Changing a minibinder against a YqcC family protein

The target was a YqcC family protein from Oceanospirillales, possibly one domain of the full protein. Its binding site combined helices and loops, with hydrophobic and charged side chains.

Target sequence: MTTGRNHISMLLVDLRVEMERLDLWSEHYPSEEAMASVEPFAVDTMDLEQWLQFFFIARLQAILDAQAPLPASCEIAPYAEQRFQDRADTTNLIRIIQKIDAAVTESK

The starting design, an 89-residue minibinder: SNFLEKIFELIIEYLEAVINKNGKEANRLQEKLYEAFTEQKDEEVLSSPDYQKLYDFFFSYMFPFPVSKEEAKKYLEEVKKMYEEYLSQ

Backbone model:
């Protein structure tokens, strides 16, 4: 349990670093309206990279900090593959997301 | 009026807000549920099987991701059944 959660924490750092390297990390916080989306990945109000930064990383870190149960599944990679299919420099970003999906699902 | 009844009712309201596409209310209720679960310290509550089921259900399926409308309909039926059983004790 603890080892798997530490691995997820390291992967969240890796995700942020790679997003920063790719210029996908923003200082502009989405509006309260955008953050209140009920659609998967907030597809109606923001881009996937905004959702990763302001929704996913923040909330998964809150789960880790609270030692709360991890979600039963995490399937971000298929959407990320579609989002970035025409951007060749995202291979490592996709790999990190695939590792997060696996680590969250396996650590349940 | 006790803590578990409040949690059952909040989860039902949350799922109804998702079904009705009321995103602001759904987000508010999801955050309220997160806080209620993470701030609870009463050992008698924490050791309750019904509390533990709701705690695990919430974090496994309702956080951090939004629940889809179809999932919300399914979970609402499950939670209402759990609530009826709880009240019959």
């Amino acid at each position: 349990m603890t080892t798997g959660r530490n691995h997820i924490s390291m992967l969240l750092v890796d995700l942020r670093v790679e997003m920063e390297r790719l210029d996908l990390w923003s200082e502009h916080y989405p509006s309260e309206e955008a953050m209140a989306s009920v659609e998967p990945f907030a597809v109606d109000t923001m881009d996937l990279e905004q959702w990763l930064q302001f929704f996913f990383i923040a909330r998964l870190q809150a789960i880790l900090d609270a030692q709360a149960p991890l979600p039963a599944s995490c399937e971000i990679a298929p959407y990320a593959e579609q989002r970035f299919q025409d951007r060749a420099d995202t291979t490592n970003l996709i790999r990190i997301i695939q590792k997060i999906d696996a680590a969250v699902t396996e650590s349940k | 009026s006790n803590f578990l009844e409040k949690i059952f009712e909040l989860i039902i309201e949350y799922l109804e807000a998702v079904i009705n596409k009321n995103g602001k209310e759904a987000n508010r209720l999801q955050e309220k549920l997160y806080e209620a679960f993470t701030e609870q310290k009463d050992e008698e509550v924490l050791s309750s099987p019904d509390y533990q089921k709701l705690y695990d259900f919430f974090f496994s399926y309702m956080f951090p991701f939004p629940v889809s409308k179809e999932e919300a309909k399914k979970y609402l039926e499950e939670v209402k059944k759990m609530y009826e059983e709880y009240l019959s004790q």

All structures and binding effects described here came from computation rather than measurement.

At the start, the binder's second helix met target R59 and A62, and its fourth helix lay along target A68, P69 and A72. The following binder loop, F63 to P66, reached target residues including W51, F56, R59, I63 and P71. Each variant was built on the running best, initially the starting design, and its changes were kept only if it did better.

The first variant, F59Y with F63M, was a poorer predicted binder. Binder F59 had rested on target A68 and P69, and binder F63 on target R59 and I63. The altered binder could not be placed reliably, and neither change could be singled out.

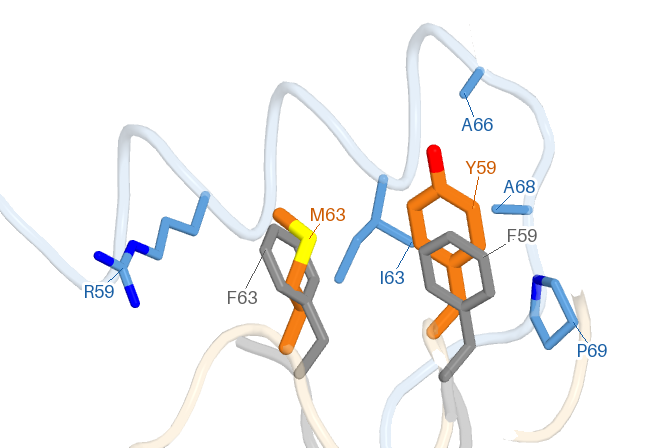
F59Y and F63M, old side chains gray and new ones orange, with target R59, I63, A68 and P69 in blue. Throughout, dashed lines are the polar contacts of just the one model drawn; the text counts only contacts that most of the models share.

T38Y also gave a poorer predicted binder. The threonine had only grazed target A66. A bulky ring may not have fitted there, but no trustworthy model of the complex was available to confirm this.

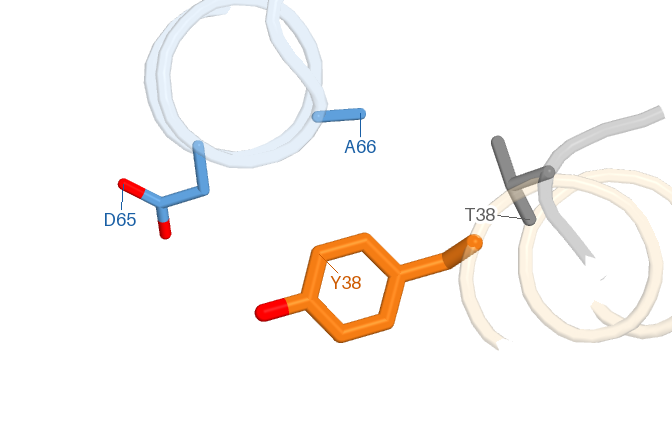
T38Y beside target D65 and A66.

F65M with P66T made a far better predicted binder, which became the running best. At binder position 65, methionine kept target W51 and F56 and exchanged P71 for C74 and I76. The threonine kept target V38 and traded F55 for E39. Hydrogen bonds rearranged too, with binder N27 switching from target R59 to the M35 backbone. Removing proline may have let the loop settle differently, but the credit belonged to the pair.

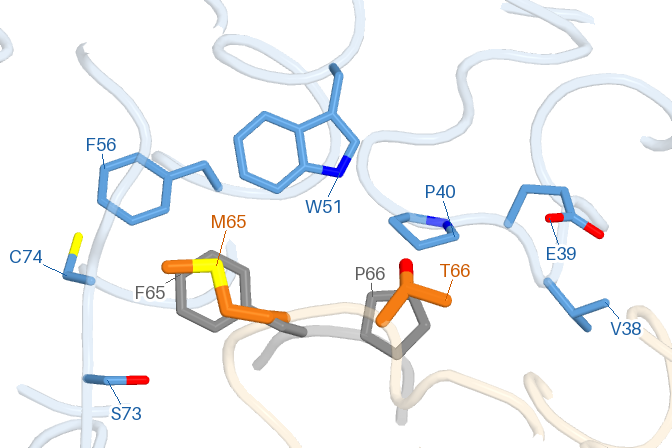
F65M and P66T with target V38, E39, W51, F56 and C74.

Combining K24A and F63A produced a far poorer predicted binder. Binder K24 had touched target E32, while binder F63 had covered target R59, A62 and I63. Alanine could offer little of that surface, a plausible cost, although the variant's placement was uncertain.

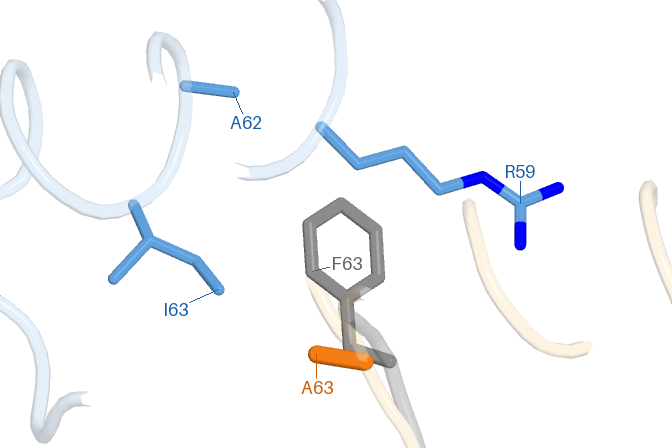
F63A with target R59, A62 and I63.

The variant carrying Y61K and F63Y was a far poorer predicted binder. Lysine gave up the old ring's contact with target A72. The new tyrosine stayed against target R59 and I63 but left A62, whose backbone also lost a hydrogen bond from binder Y34.

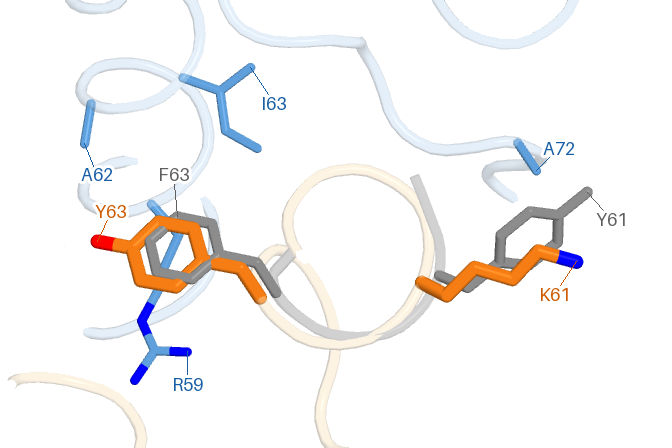
F63Y and Y61K with target R59, A62, I63 and A72.

K24R left predicted binding about the same and was not kept. Arginine formed a salt bridge with target E32, where lysine had simply made contact. Water competes for charged groups, which may explain why the new pairing brought no clear gain.

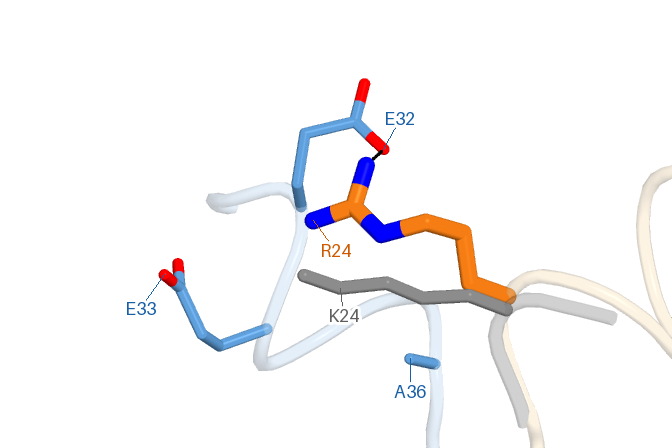
K24R near target E32, E33 and A36.

With K24E and F59Y, the design was a poorer predicted binder. Glutamate lost contact with the like-charged target E32 and only brushed A36. Tyrosine retained target A68 and P69 and added I63, but binder N27 and Y34 lost their hydrogen bonds to the target backbone. A local gain thus came with losses elsewhere.

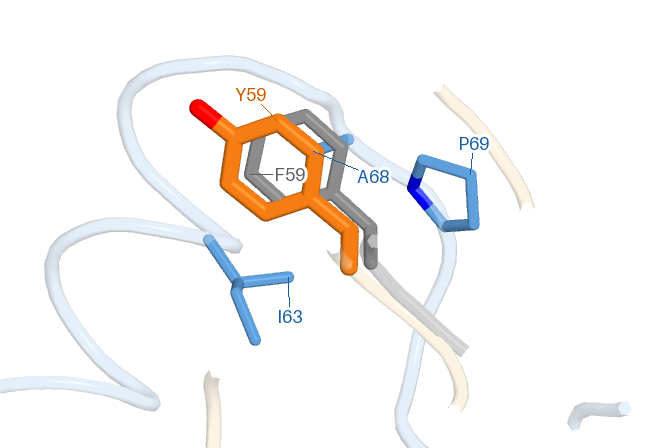
F59Y against target I63, A68 and P69.

Q30E together with P64R yielded a poorer predicted binder. Glutamate turned a hydrogen bond with target R59 into a salt bridge. Arginine abandoned the proline's partners, target I63 and P71, for S37, F41 and F55. The binder shifted, losing its F59 contacts with target A68 and P69 and its S60 backbone hydrogen bond to target A72. Those losses may have outweighed the new polar bonds.

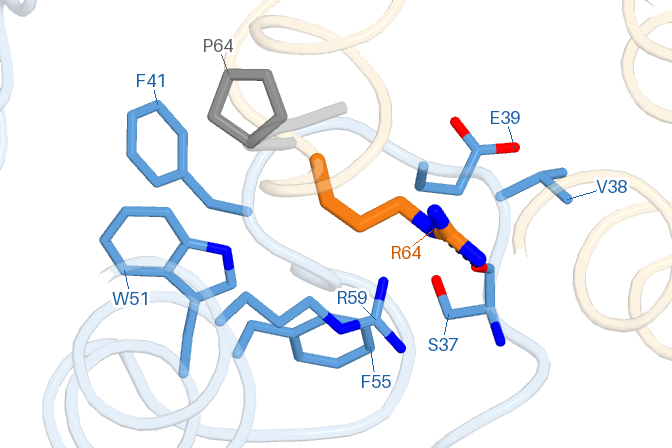
P64R, with the old binder laid onto the new pose, near target S37, F41, F55 and R59.

A far poorer predicted binder came from Y61L with M65I. Leucine had no lasting hold on target A72, and isoleucine kept target W51 but lost F56, C74 and I76. Isoleucine branches close to the backbone and may have lacked the necessary reach, though either change could have done the damage.

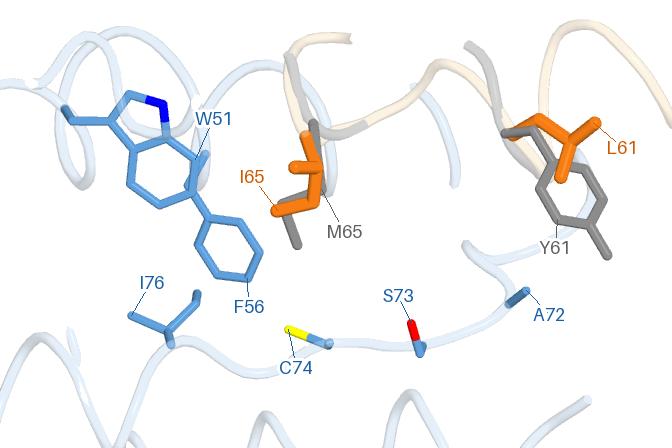
M65I and Y61L with target W51, F56, A72, C74 and I76.

Y61H alone made a poorer predicted binder. Histidine scarcely reached target A72, and contacts along the neighbouring binder loop rearranged. Together with the lysine and leucine variants, this suggested that tyrosine's larger ring suited the position.

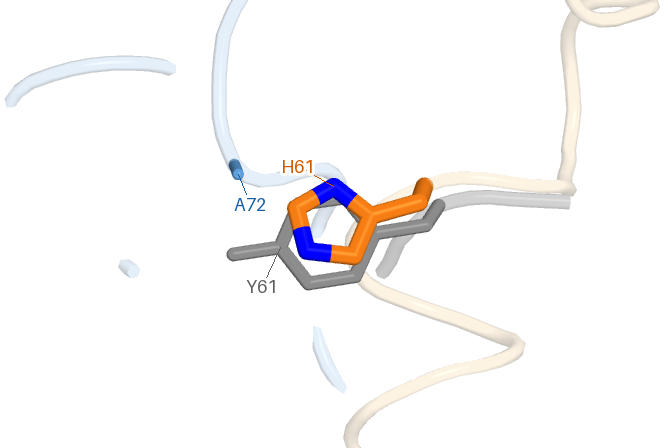
Y61H beside target A72.

F63Y on its own was a better predicted binder and was carried forward. The ring still lay on target R59 and I63, although the residue lost its A62 contact and its backbone hydrogen bond to R59. Binder E31 gained a salt bridge with target R59, a possible source of the benefit. The result also pointed to Y61K as the liability in the earlier pairing.

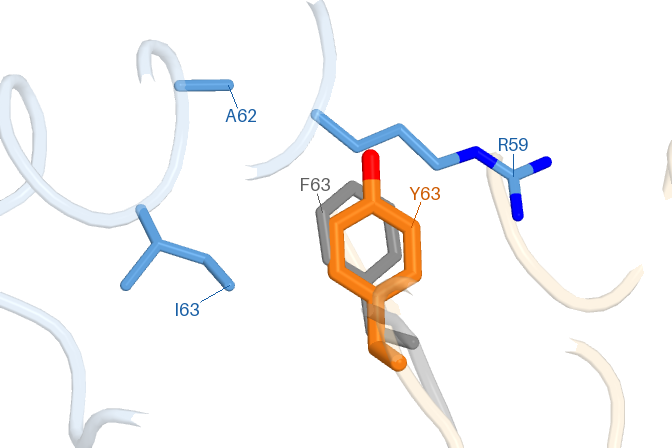
F63Y with target R59, A62 and I63.

D56E, M65F and V67P together gave a better predicted binder, the new running best. Where aspartate had skimmed target P69, the longer glutamate rested against it and formed a salt bridge with target K108. Phenylalanine added target P71 and I76 to the W51, F56 and C74 that methionine had been touching. Binder position 67 stayed at the fringe of target V38. No change was isolated, but phenylalanine's return suggested that methionine had not been essential to the earlier gain.

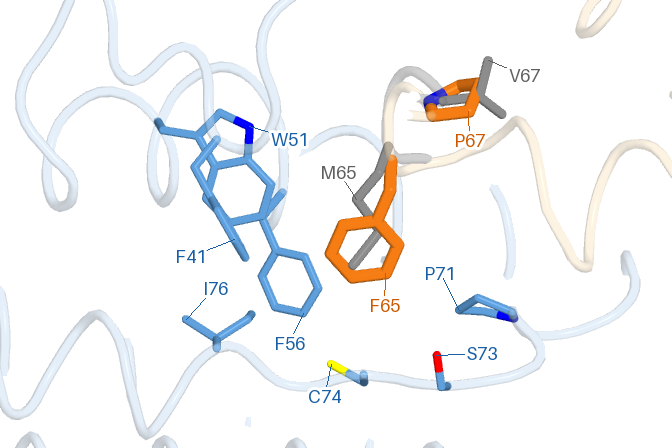
M65F and V67P with target W51, F56, P71, C74 and I76.

Q30A with F59I was a far poorer predicted binder. Alanine could not make glutamine's hydrogen bond to target R59. Isoleucine kept target I63 and P69 but exchanged A68 for L70 and P71, while binder E56 came away from target P69. The missing hydrogen bond, the missing ring or both could have mattered.

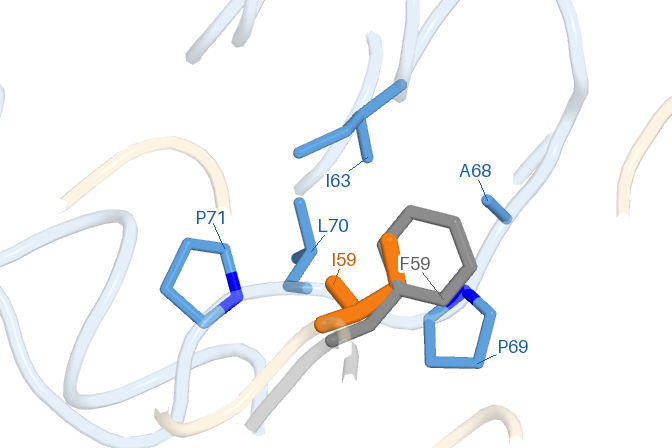
F59I among target I63, A68, P69, L70 and P71.

Pairing G23D with F65L also made a far poorer predicted binder. Glycine had sat near target A36 and V38, and phenylalanine had filled the hydrophobic patch around target W51 and F56. Aspartate might have crowded the first spot, or leucine underfilled the second, but no dependable pose emerged to show which.

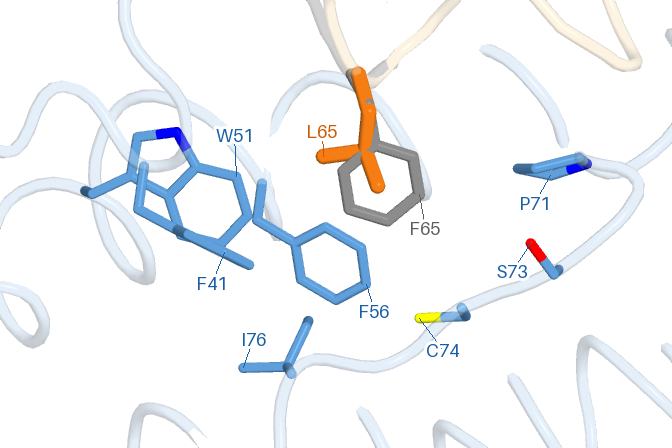
F65L with target F41, W51, F56, P71, C74 and I76.

K24E alone was neither a better nor a poorer predicted binder, so lysine stayed. The change replaced what was by now a salt bridge to target E32 with a glancing contact at A36. That bridge seemed dispensable, which cast suspicion on F59Y in the earlier pairing with K24E, albeit on a different running best.

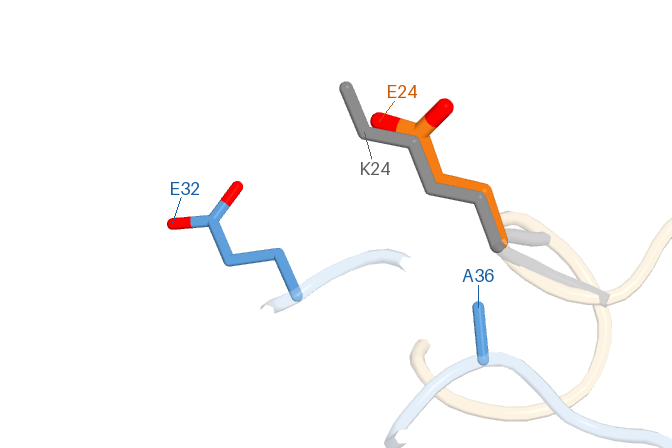
K24E near target E32 and A36.

N22G resulted in a poorer predicted binder. Asparagine's faint contact with target V38 disappeared, as did a hydrogen bond that binder N27 had regained with target R59. Glycine's flexibility may have loosened the loop leading into the binder's second helix.

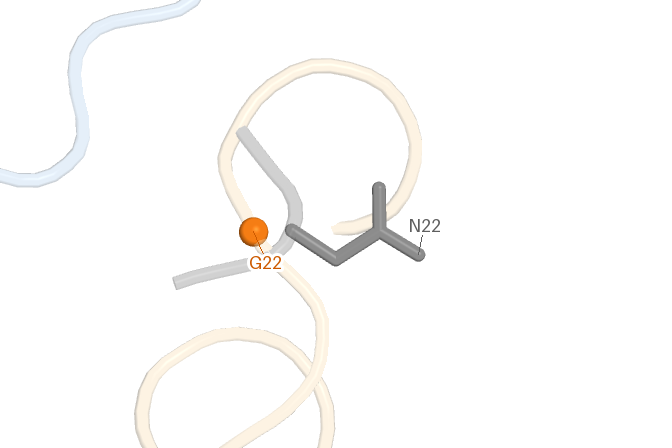
N22G, with no target residue close enough to be drawn.

N27L and T38V made a better predicted binder, and both were kept. Leucine exchanged the hydrogen bond to target R59 for contact with the hydrophobic target M35. Valine sat against target A66, as threonine had in the running best, but with a methyl in place of the hydroxyl. Both plausibly matched nonpolar surfaces, though their separate effects were unknown.

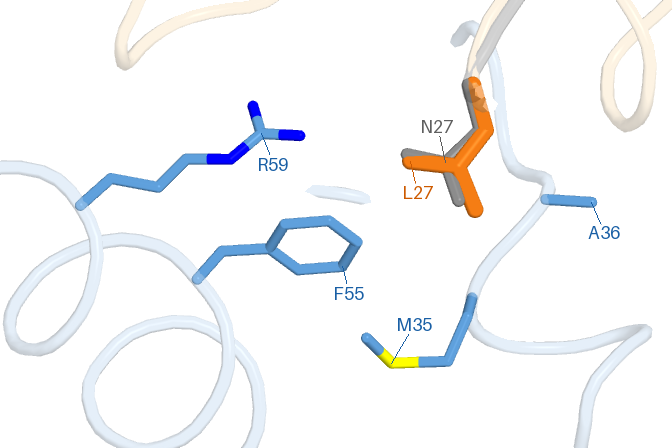
N27L with target M35, A36, F55 and R59.

The combination of N22L, S60V and S68E was a far poorer predicted binder. Valine preserved the backbone hydrogen bond to target A72 but lost serine's bond to target K108. Leucine and glutamate lost slight contacts with target V38 and P40, respectively. Elsewhere, binder V38 left target A66 and binder F65 left target I76, so no single cause stood out.

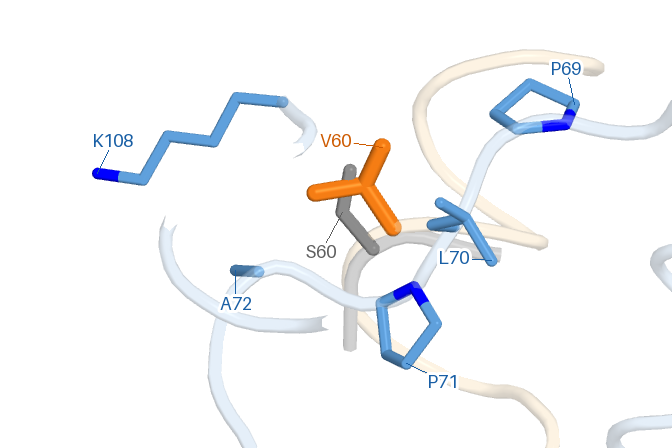
S60V with target P69, P71, A72 and K108.

The best design overall was the variant that added N27L and T38V, a far better predicted binder than the start, with a confidently modelled interface. It also carried D56E, F63Y, P66T and V67P, and position 65 had returned to phenylalanine.

Final sequence: SNFLEKIFELIIEYLEAVINKNGKEALRLQEKLYEAFVEQKDEEVLSSPDYQKLYEFFFSYMYPFTPSKEEAKKYLEEVKKMYEEYLSQ

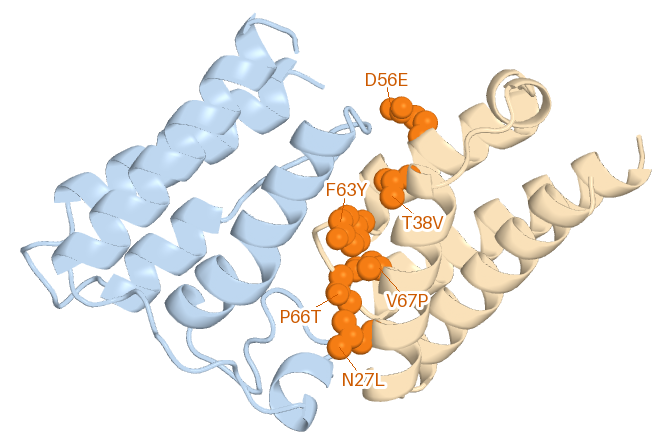
The whole final complex, target pale blue and binder pale orange, with side chains that differ from the start as orange spheres.

For this target, the predictions favored a largely aromatic core. Binder position 65 called for a large hydrophobic side chain reaching target W51, F56, C74 and I76: phenylalanine or methionine served, whereas isoleucine and leucine appeared only in far poorer pairs. Tyrosine was preferred at binder position 63, against target R59 and I63, and at 61, against target A72. Every improved design retained binder F59, against target A68 and P69, and binder P64, against target I63 and P71.

Around that core, the predictions favored designs with polar partners for the target's positive charges: binder Q30 and E31 for R59, and binder E56 and S60 for K108. They also favored the pairing of leucine at binder position 27 with compact valine at 38, facing target M35 and A66, while charge at binder position 24 mattered little. The binder changes to avoid were tyrosine at 38, glycine at 22 and a smaller ring at 61, and, on the weaker evidence of combined changes, loss of the ring at 63 or replacement of Q30, F59, S60 or P64.